Editing a nanobody against an Acb2/Tad1 hairpin domain protein

A lysine projected from one of the target's helices, and the starting nanobody met it with a pair of acidic side chains. The target was an Acb2/Tad1 hairpin domain-containing protein from Muribaculaceae, possibly a single domain of it.

Target sequence: MENLNVKQLVELEEVAAATQAQLQQASNTIAKVYPNREASLVKTKIEEAMMWLDKYQAGVCIDLANKTCR

Starting nanobody: QVQLVESGGGLVQAGGSLRLSCAASGSTSNILLEGWYRQAPGKERELVAAIAVIDGETYYADSVKGRFTISRDNAKNTVYLQMNSLKPEDTAVYYCAAKLRFTPGAYWGQGTQVTVSS

Backbone model:
């Protein structure tokens, strides 16, 4: 992660969590369509995006943990 | 909601070993990162080790690298901290923490005391 300050990391954590919720909602919605190859691929790509976002979120959380004082 | 229960703390001689456990229950499928933090009296809480649930990638504070190992048993939703070659400066309350996918902030256990005597 770049050398970001605490305020920037908090904002990134919030945006990442919100984005993950949006992706989960899209995944739930696509599950309602009639299954075919194209619909299955859309669901797979959303799941792949969520996996990458999980890794991004973990990095932000670790950086924030290293910079925060209580 | 996630509940975390730590165990395995205690008193140990310098050079000794301890293994901490943290069992998670509740909405465990949403956990993206688990870790151990510690806080010594009069000091700020610091991250000791963390493990990402998605791929098992680990992170260690420089002060514990080579001595501590974090691992996760996915079937049991339990994270472990194997602490070897313990030093008096490792004395602290150790907290298990979990970061969930959809909410900022962390869920914390109650802490377990680790005391390393010389």
């Amino acid at each position: 992660m770049e050398n970001l300050n605490v305020k920037q990391l908090v904002e990134l954590e919030e945006v990442a969590a919100a984005t993950q919720a949006q992706l989960q909602q899209a995944s739930n919605t696509i599950a309602k369509v009639y299954p075919n190859r194209e619909a299955s691929l859309v669901k797979t790509k959303i799941e792949e995006a969520m996996m990458w976002l999980d890794k991004y979120q973990a990095g932000v959380c670790i950086d924030l943990a290293n910079k925060t004082c209580r | 909601q996630v509940q975390l229960v730590e165990s395995g703390g205690g008193l140990v001689q310098a050079g000794g070993s301890l293994r901490l456990s943290c069992a998670a229950s509740g909405s465990t499928s949403n956990i993206l990162l688990e870790g151990w933090y510690r806080q010594a009296p009069g000091k700020e809480r610091e991250l000791v080790a963390a493990i990402a649930v998605i791929d098992g990638e680990t992170y260690y504070a420089d002060s514990v690298k080579g001595r501590f190992t974090i691992s996760r048993d996915n079937a049991k939703n339990t994270v472990y901290l194997q602490m070897n070659s313990l030093k008096p400066e490792d004395t602290a309350v150790y907290y298990c923490a979990a970061k969930l996918r959809f909410t900022p902030g962390a869920y914390w256990g109650q802490g377990t005391q680790v005391t390393v005597s010389s």

Numbering is sequential along each chain, with no antibody scheme. All structures and binding changes here were computed, and none was measured in the lab.

That lysine, target K55, lay in a mostly helical site. The binder's CDR2 faced target M51, K55, I62 and N66, and its CDR1 faced target Q57, A58 and I62. CDR3 reached from target E13 and Q24 across to D54 and C61, while the framework met target A65 and C69. Each variant was compared with the parent sequence, meaning the best design up to that point.

When L33->F, D55->Y and Y59->F were put into the binder, predicted affinity fell. Binder L33 had rested against target I62, D55 had formed a salt bridge with target K55, and Y59 had hydrogen-bonded to target N66. The variant could not be placed reliably, so its contacts were unknown. Crowding at 33 and the missing charge at 55 were plausible causes.

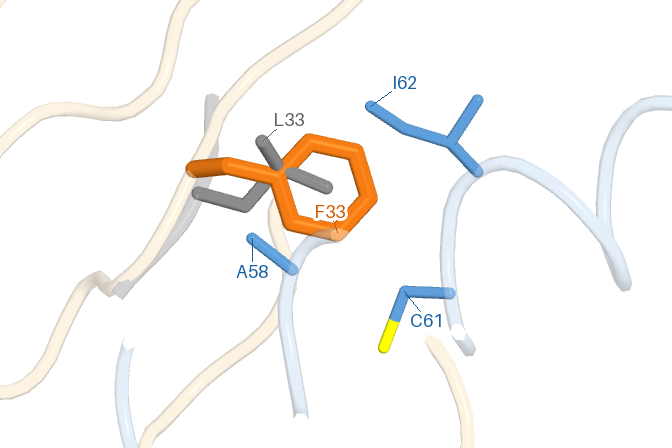
Binder L33->F beside target A58, C61 and I62, with the old side chain gray, the new one orange and target residues blue. The close-ups each come from a single predicted structure, whose polar contacts are dashed; a bond that most other predictions lack is treated as absent in the text.

Given E57->Q, K99->I and T103->M, the variant was expected to fall short of the parent sequence in binding. Binder E57 had paired with target K55, and K99 in CDR3 with target E13, while T103 only grazed target A17. No dependable complex emerged. Neutral side chains cannot form those salt bridges, which may explain the loss.

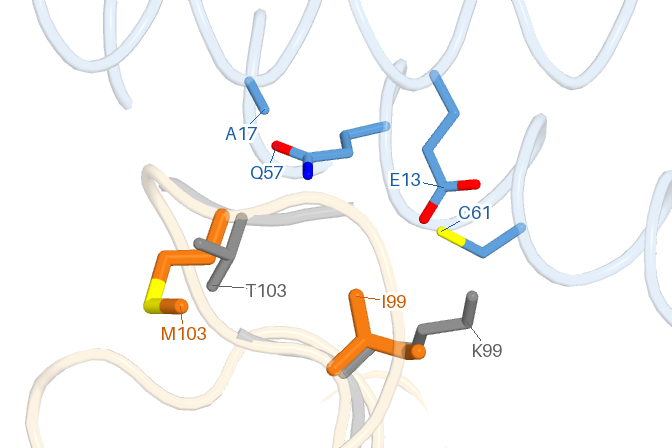
Binder K99->I and T103->M with target E13, A17, Q57 and C61.

Against the target, the form with Y59->F and L100->G was predicted to perform better than the parent sequence. Binder F59 kept the contact with target I62 but lacked the hydroxyl that had bonded to N66. Binder L100 had made no steady contact, and G100 brushed target Q57. Meanwhile binder L32 gained target D54, and L33 gained target A58 and C61, suggesting that CDR1 sat more snugly. Both edits were carried forward.

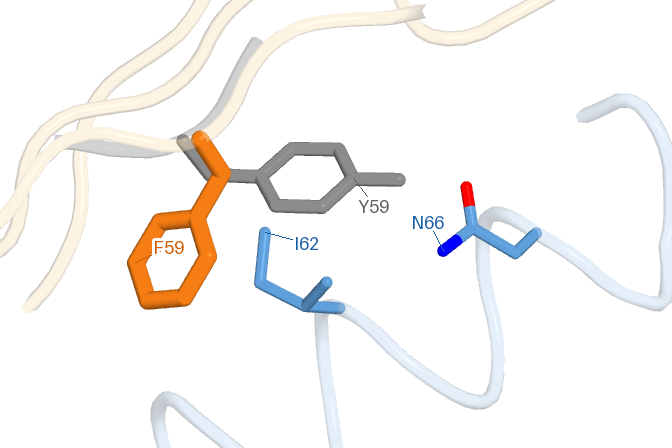
Binder Y59->F with target I62 and N66.

Together, I54->Y and G100->L left predicted binding about the same. In CDR2, the tyrosine exchanged the isoleucine's contact with target M51 for target D54, K55 and A58. Binder L100, like the glycine, only skimmed target Q57. Binder K99 and R101 lost packing against target E13 and M50, respectively, so gains and losses may have cancelled. Neither edit was kept.

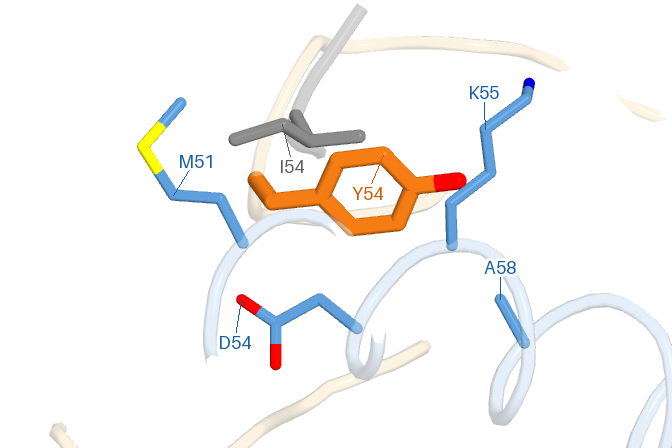
Binder I54->Y with target M51, D54, K55 and A58.

The effect of I54->V, R101->S and F102->Y on computed target engagement was a large reduction. Binder I54 had touched target M51. In CDR3, R101 had lain against target Q20 and M50, with a salt bridge to D54 and a backbone hydrogen bond to Q57. Binder F102 had covered target Q20, A21, Q24 and M50. The variant's placement was uncertain, but serine lacks arginine's reach and charge, and tyrosine adds a hydroxyl that may not have fitted.

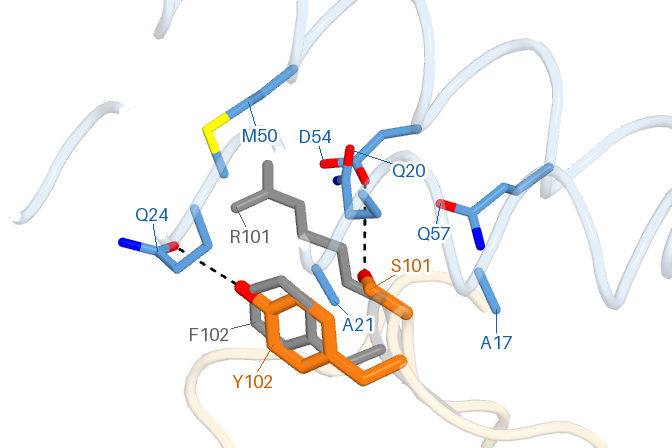
Binder F102->Y and R101->S with target A17, Q20, A21, Q24, M50, D54 and Q57.

One would have expected the variant with L33->F and F102->L to bind far more weakly than the parent sequence. Binder L33 had nestled among target A58, C61 and I62, and F102 had spread from Q20 to M50. Although no trustworthy structure resulted, both edits preserved hydrophobicity, which suggested that shape mattered at one or both positions.

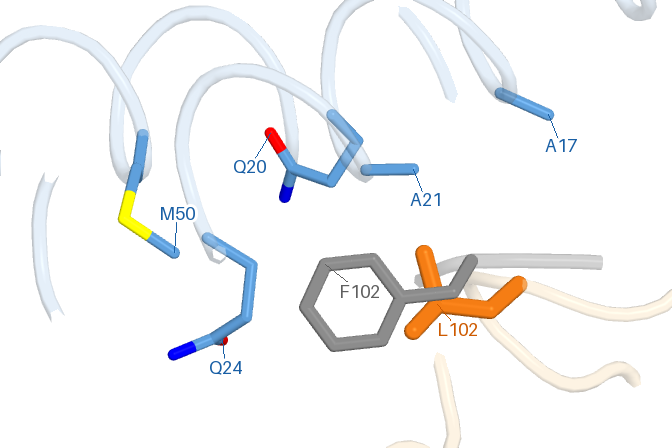
Binder F102->L with target A17, Q20, A21, Q24 and M50.

When L33->N, R101->Y and F102->H entered the binder, predicted affinity dropped sharply, and the complex could not be modelled with confidence. Asparagine brought a polar amide to the position facing target A58, C61 and I62. Tyrosine had no charge for target D54, and histidine was smaller and more polar than the ring that had covered target A21 and M50. Any of these could have contributed.

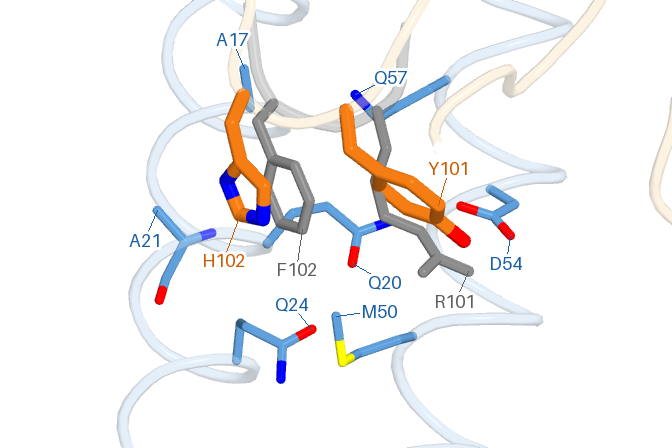
Binder F102->H and R101->Y, laid onto the earlier design's pose, with target A17, Q20, A21, Q24, M50, D54 and Q57.

With R101->N and G105->Y, the variant was expected to fall far below the parent sequence in binding. Its position on the target was unresolved. Asparagine could not reproduce the arginine's salt bridge to target D54. Binder G105 had lightly touched target E13, and a bulky ring there may also have distorted CDR3.

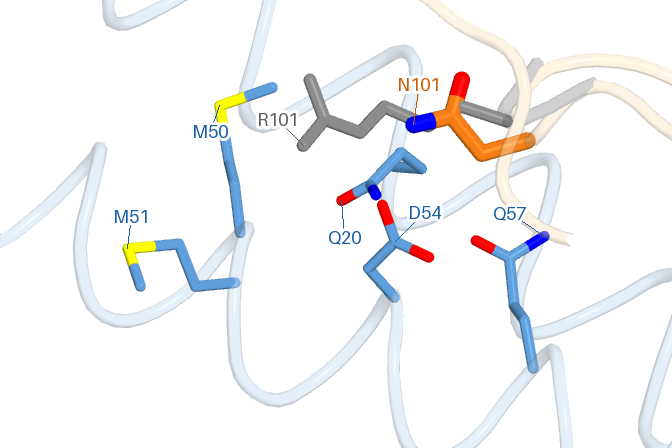
Binder R101->N with target Q20, M50, M51, D54 and Q57.

The form carrying A50->E, K99->N and R101->H performed far worse than the parent sequence in the prediction, with no reliable binding arrangement. The CDR3 edits removed the positive partners of target E13 and D54, since histidine is mostly uncharged at neutral pH. In CDR2, an acid replaced an alanine that had just reached target I62. The charges probably matched this surface poorly.

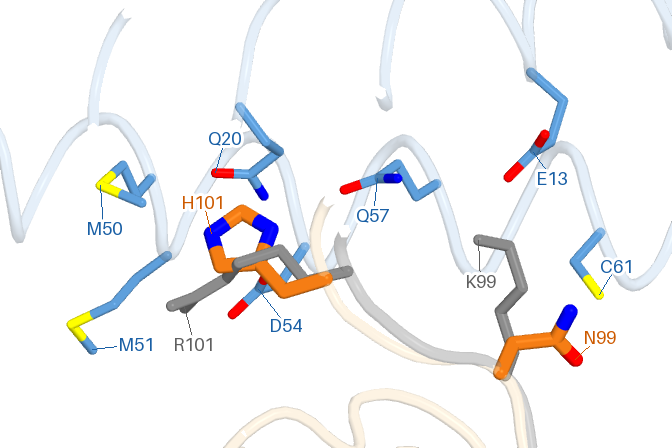
Binder R101->H and K99->N, laid onto the earlier design's pose, with target E13, Q20, M50, M51, D54, Q57 and C61.

The edits L32->I and A52->V made the binder engage the target better, as modelled. In CDR1, I32 kept target D54 and Q57 but gave up A58. In CDR2, V52 reached target A58, where the alanine had made no steady contact. Binder R101 lost target M50. The two branched side chains may have shared this surface more efficiently, and both joined the parent sequence.

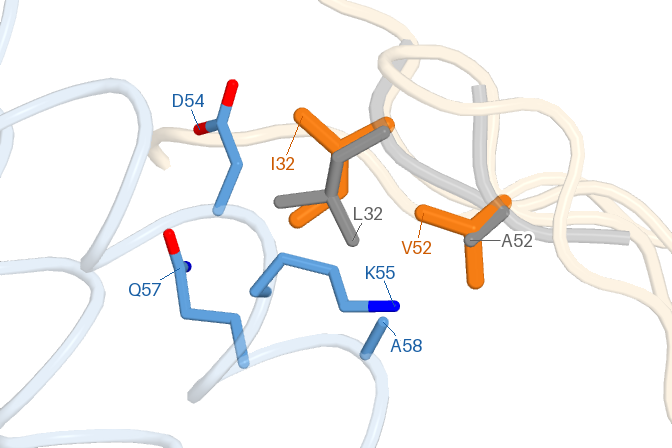
Binder L32->I and A52->V with target D54, K55, Q57 and A58.

With I54->L, R101->E and F102->Y, computed target engagement was greatly reduced, and no credible pose was found. Glutamate put a negative charge where arginine had paired with the negative target D54, making repulsion a likely contributor. The edits at binder 54, which had met target M51, and at 102, which had met Q20, A21, Q24 and M50, could not be judged separately.

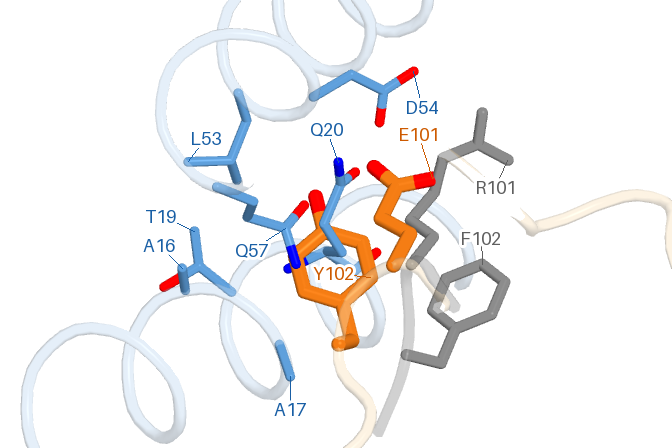
Binder F102->Y and R101->E, laid onto the earlier design's pose, with target A16, A17, T19, Q20, L53, D54 and Q57.

The variant with I54->V, E57->D and F59->Y would have been expected to bind more tightly than the parent sequence. Binder V54 kept target M51 and added D54, while the shorter acid at 57 retained the salt bridge to target K55. Binder Y59 restored the hydrogen bond to target N66, and A50 now pressed against target I62. Shorter side chains may have let CDR2 settle closer. All three edits were retained. Valine at 54 had thus appeared in both a loss and a gain, a reminder that an outcome belongs to the whole variant.

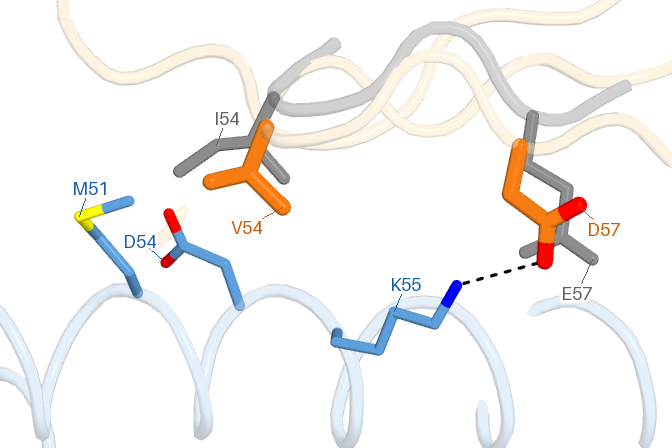
Binder I54->V and E57->D with target M51, D54 and K55.

When E34->N and T103->V were introduced, predicted affinity held roughly level. Neither side chain at binder 34, in CDR1, made steady target contact, and V103 grazed target E13 and A17 as the threonine had. Framework E44 picked up target C69. The edited positions seemed peripheral, and the parent sequence stayed unchanged.

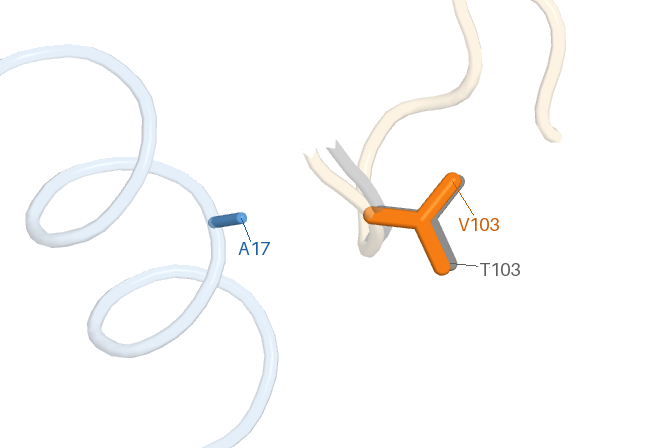
Binder T103->V with target A17.

Given I32->R, D55->S and T103->P, the variant was expected to trail the parent sequence in binding by a wide margin. It could not be confidently positioned. Arginine replaced a compact side chain lying against target D54 and Q57, and serine removed a salt bridge to target K55. Proline, though only at the fringe of target E13 and A17, may have constrained the CDR3 backbone.

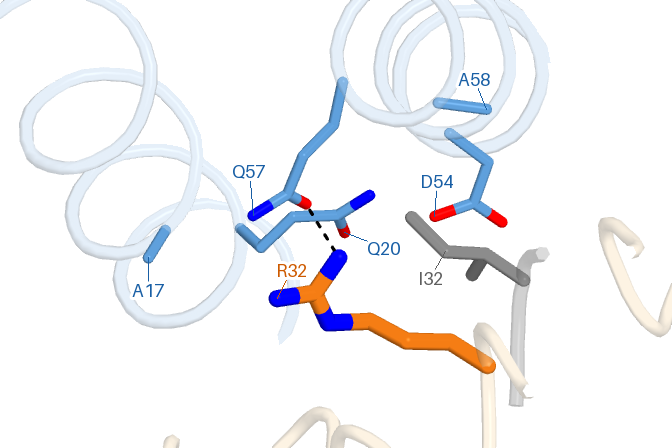
Binder I32->R with target A17, Q20, D54, Q57 and A58.

Against the target, the form with I32->V and A50->K was predicted to do far worse than the parent sequence. The smaller V32 kept target D54 but lost Q57. Binder K50 only skimmed target I62 and A65, whereas the alanine had sat firmly against I62, and framework L47 lost target A65. A long, charged side chain probably suited this nonpolar patch badly, although the valine may have shared the cost.

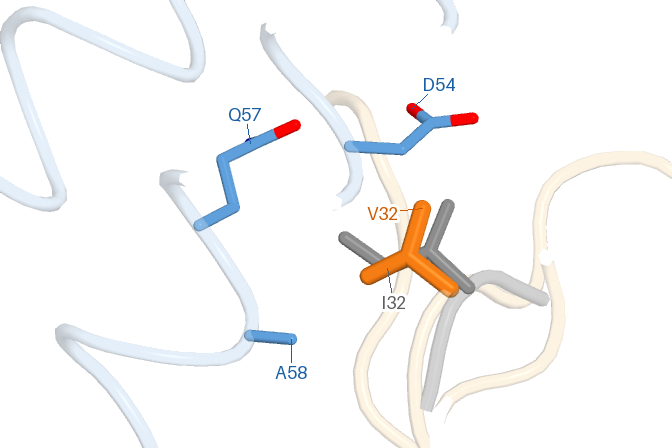
Binder I32->V with target D54, Q57 and A58.

Introducing N30->L, E34->N and A106->E improved modelled binding, and all three were carried forward. Binder positions 30 and 34 made no steady target contact before or after. In CDR3, E106 reached target C61, which the alanine had not, presumably because of its greater length. That contact may have helped, but the contacts revealed no role for the CDR1 edits.

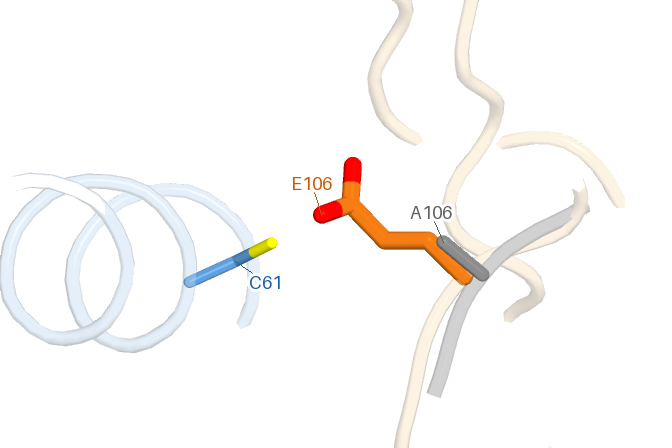
Binder A106->E with target C61.

The effect of L33->D and Y59->F on predicted engagement was a steep decline. Binder D33 kept target A58 but lost C61 and I62, and framework L47 lost I62 too. Binder F59 still touched target I62 but gave up the hydrogen bond to N66. Because Y59->F had earlier been part of a gain, the likelier cause was a charge placed against a nonpolar patch.

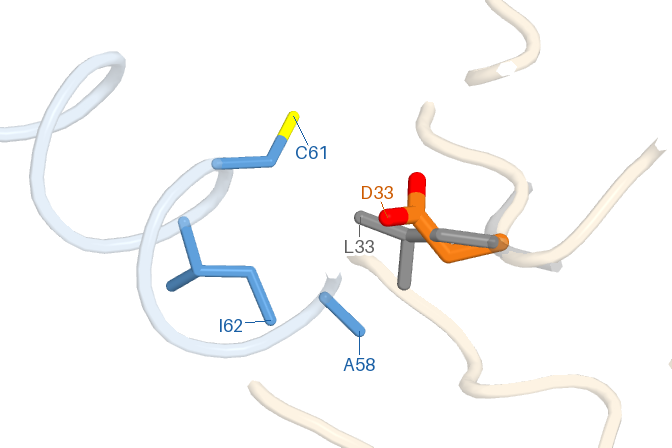
Binder L33->D with target A58, C61 and I62.

The best design overall was the parent sequence formed by adding N30->L, E34->N and A106->E. It also carried L32->I, A52->V, I54->V, E57->D and L100->G, with Y59 restored. It was predicted to bind far better than the start, through a confidently modelled interface.

Final nanobody: QVQLVESGGGLVQAGGSLRLSCAASGSTSLIILNGWYRQAPGKERELVAAIVVVDGDTYYADSVKGRFTISRDNAKNTVYLQMNSLKPEDTAVYYCAAKGRFTPGEYWGQGTQVTVSS

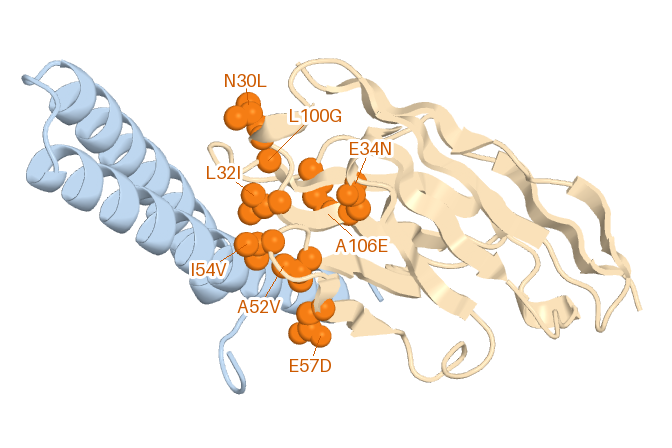
The whole final complex, with the target pale blue, the binder pale orange and side chains that differ from the start as orange spheres.

The predictions favored a close nonpolar fit over target A58, C61, I62 and A65, supplied by binder L33, A50 and V52 with framework Y37 and L47. They also favored binder I32 against target D54 and Q57, V54 against target M51, and F102 over target Q20, A21, Q24 and M50.

Around this packing, they favored complementary charges: binder R101 for target D54, K99 for target E13, and acids at binder 55 and 57 for target K55. Binder Y59 offered a hydrogen bond to target N66, though one gain came without it. Binder E106 added contact with target C61, and framework E44 met target C69 and R70.

The predictions disfavored variants with an aromatic or polar side chain at binder 33, a charge at 50, arginine or valine at 32, a lost charge at 55, 57 or 99, or any tested replacement of R101 or F102. Since edits always came in groups, these preferences remained inferences from recurring patterns and chemistry.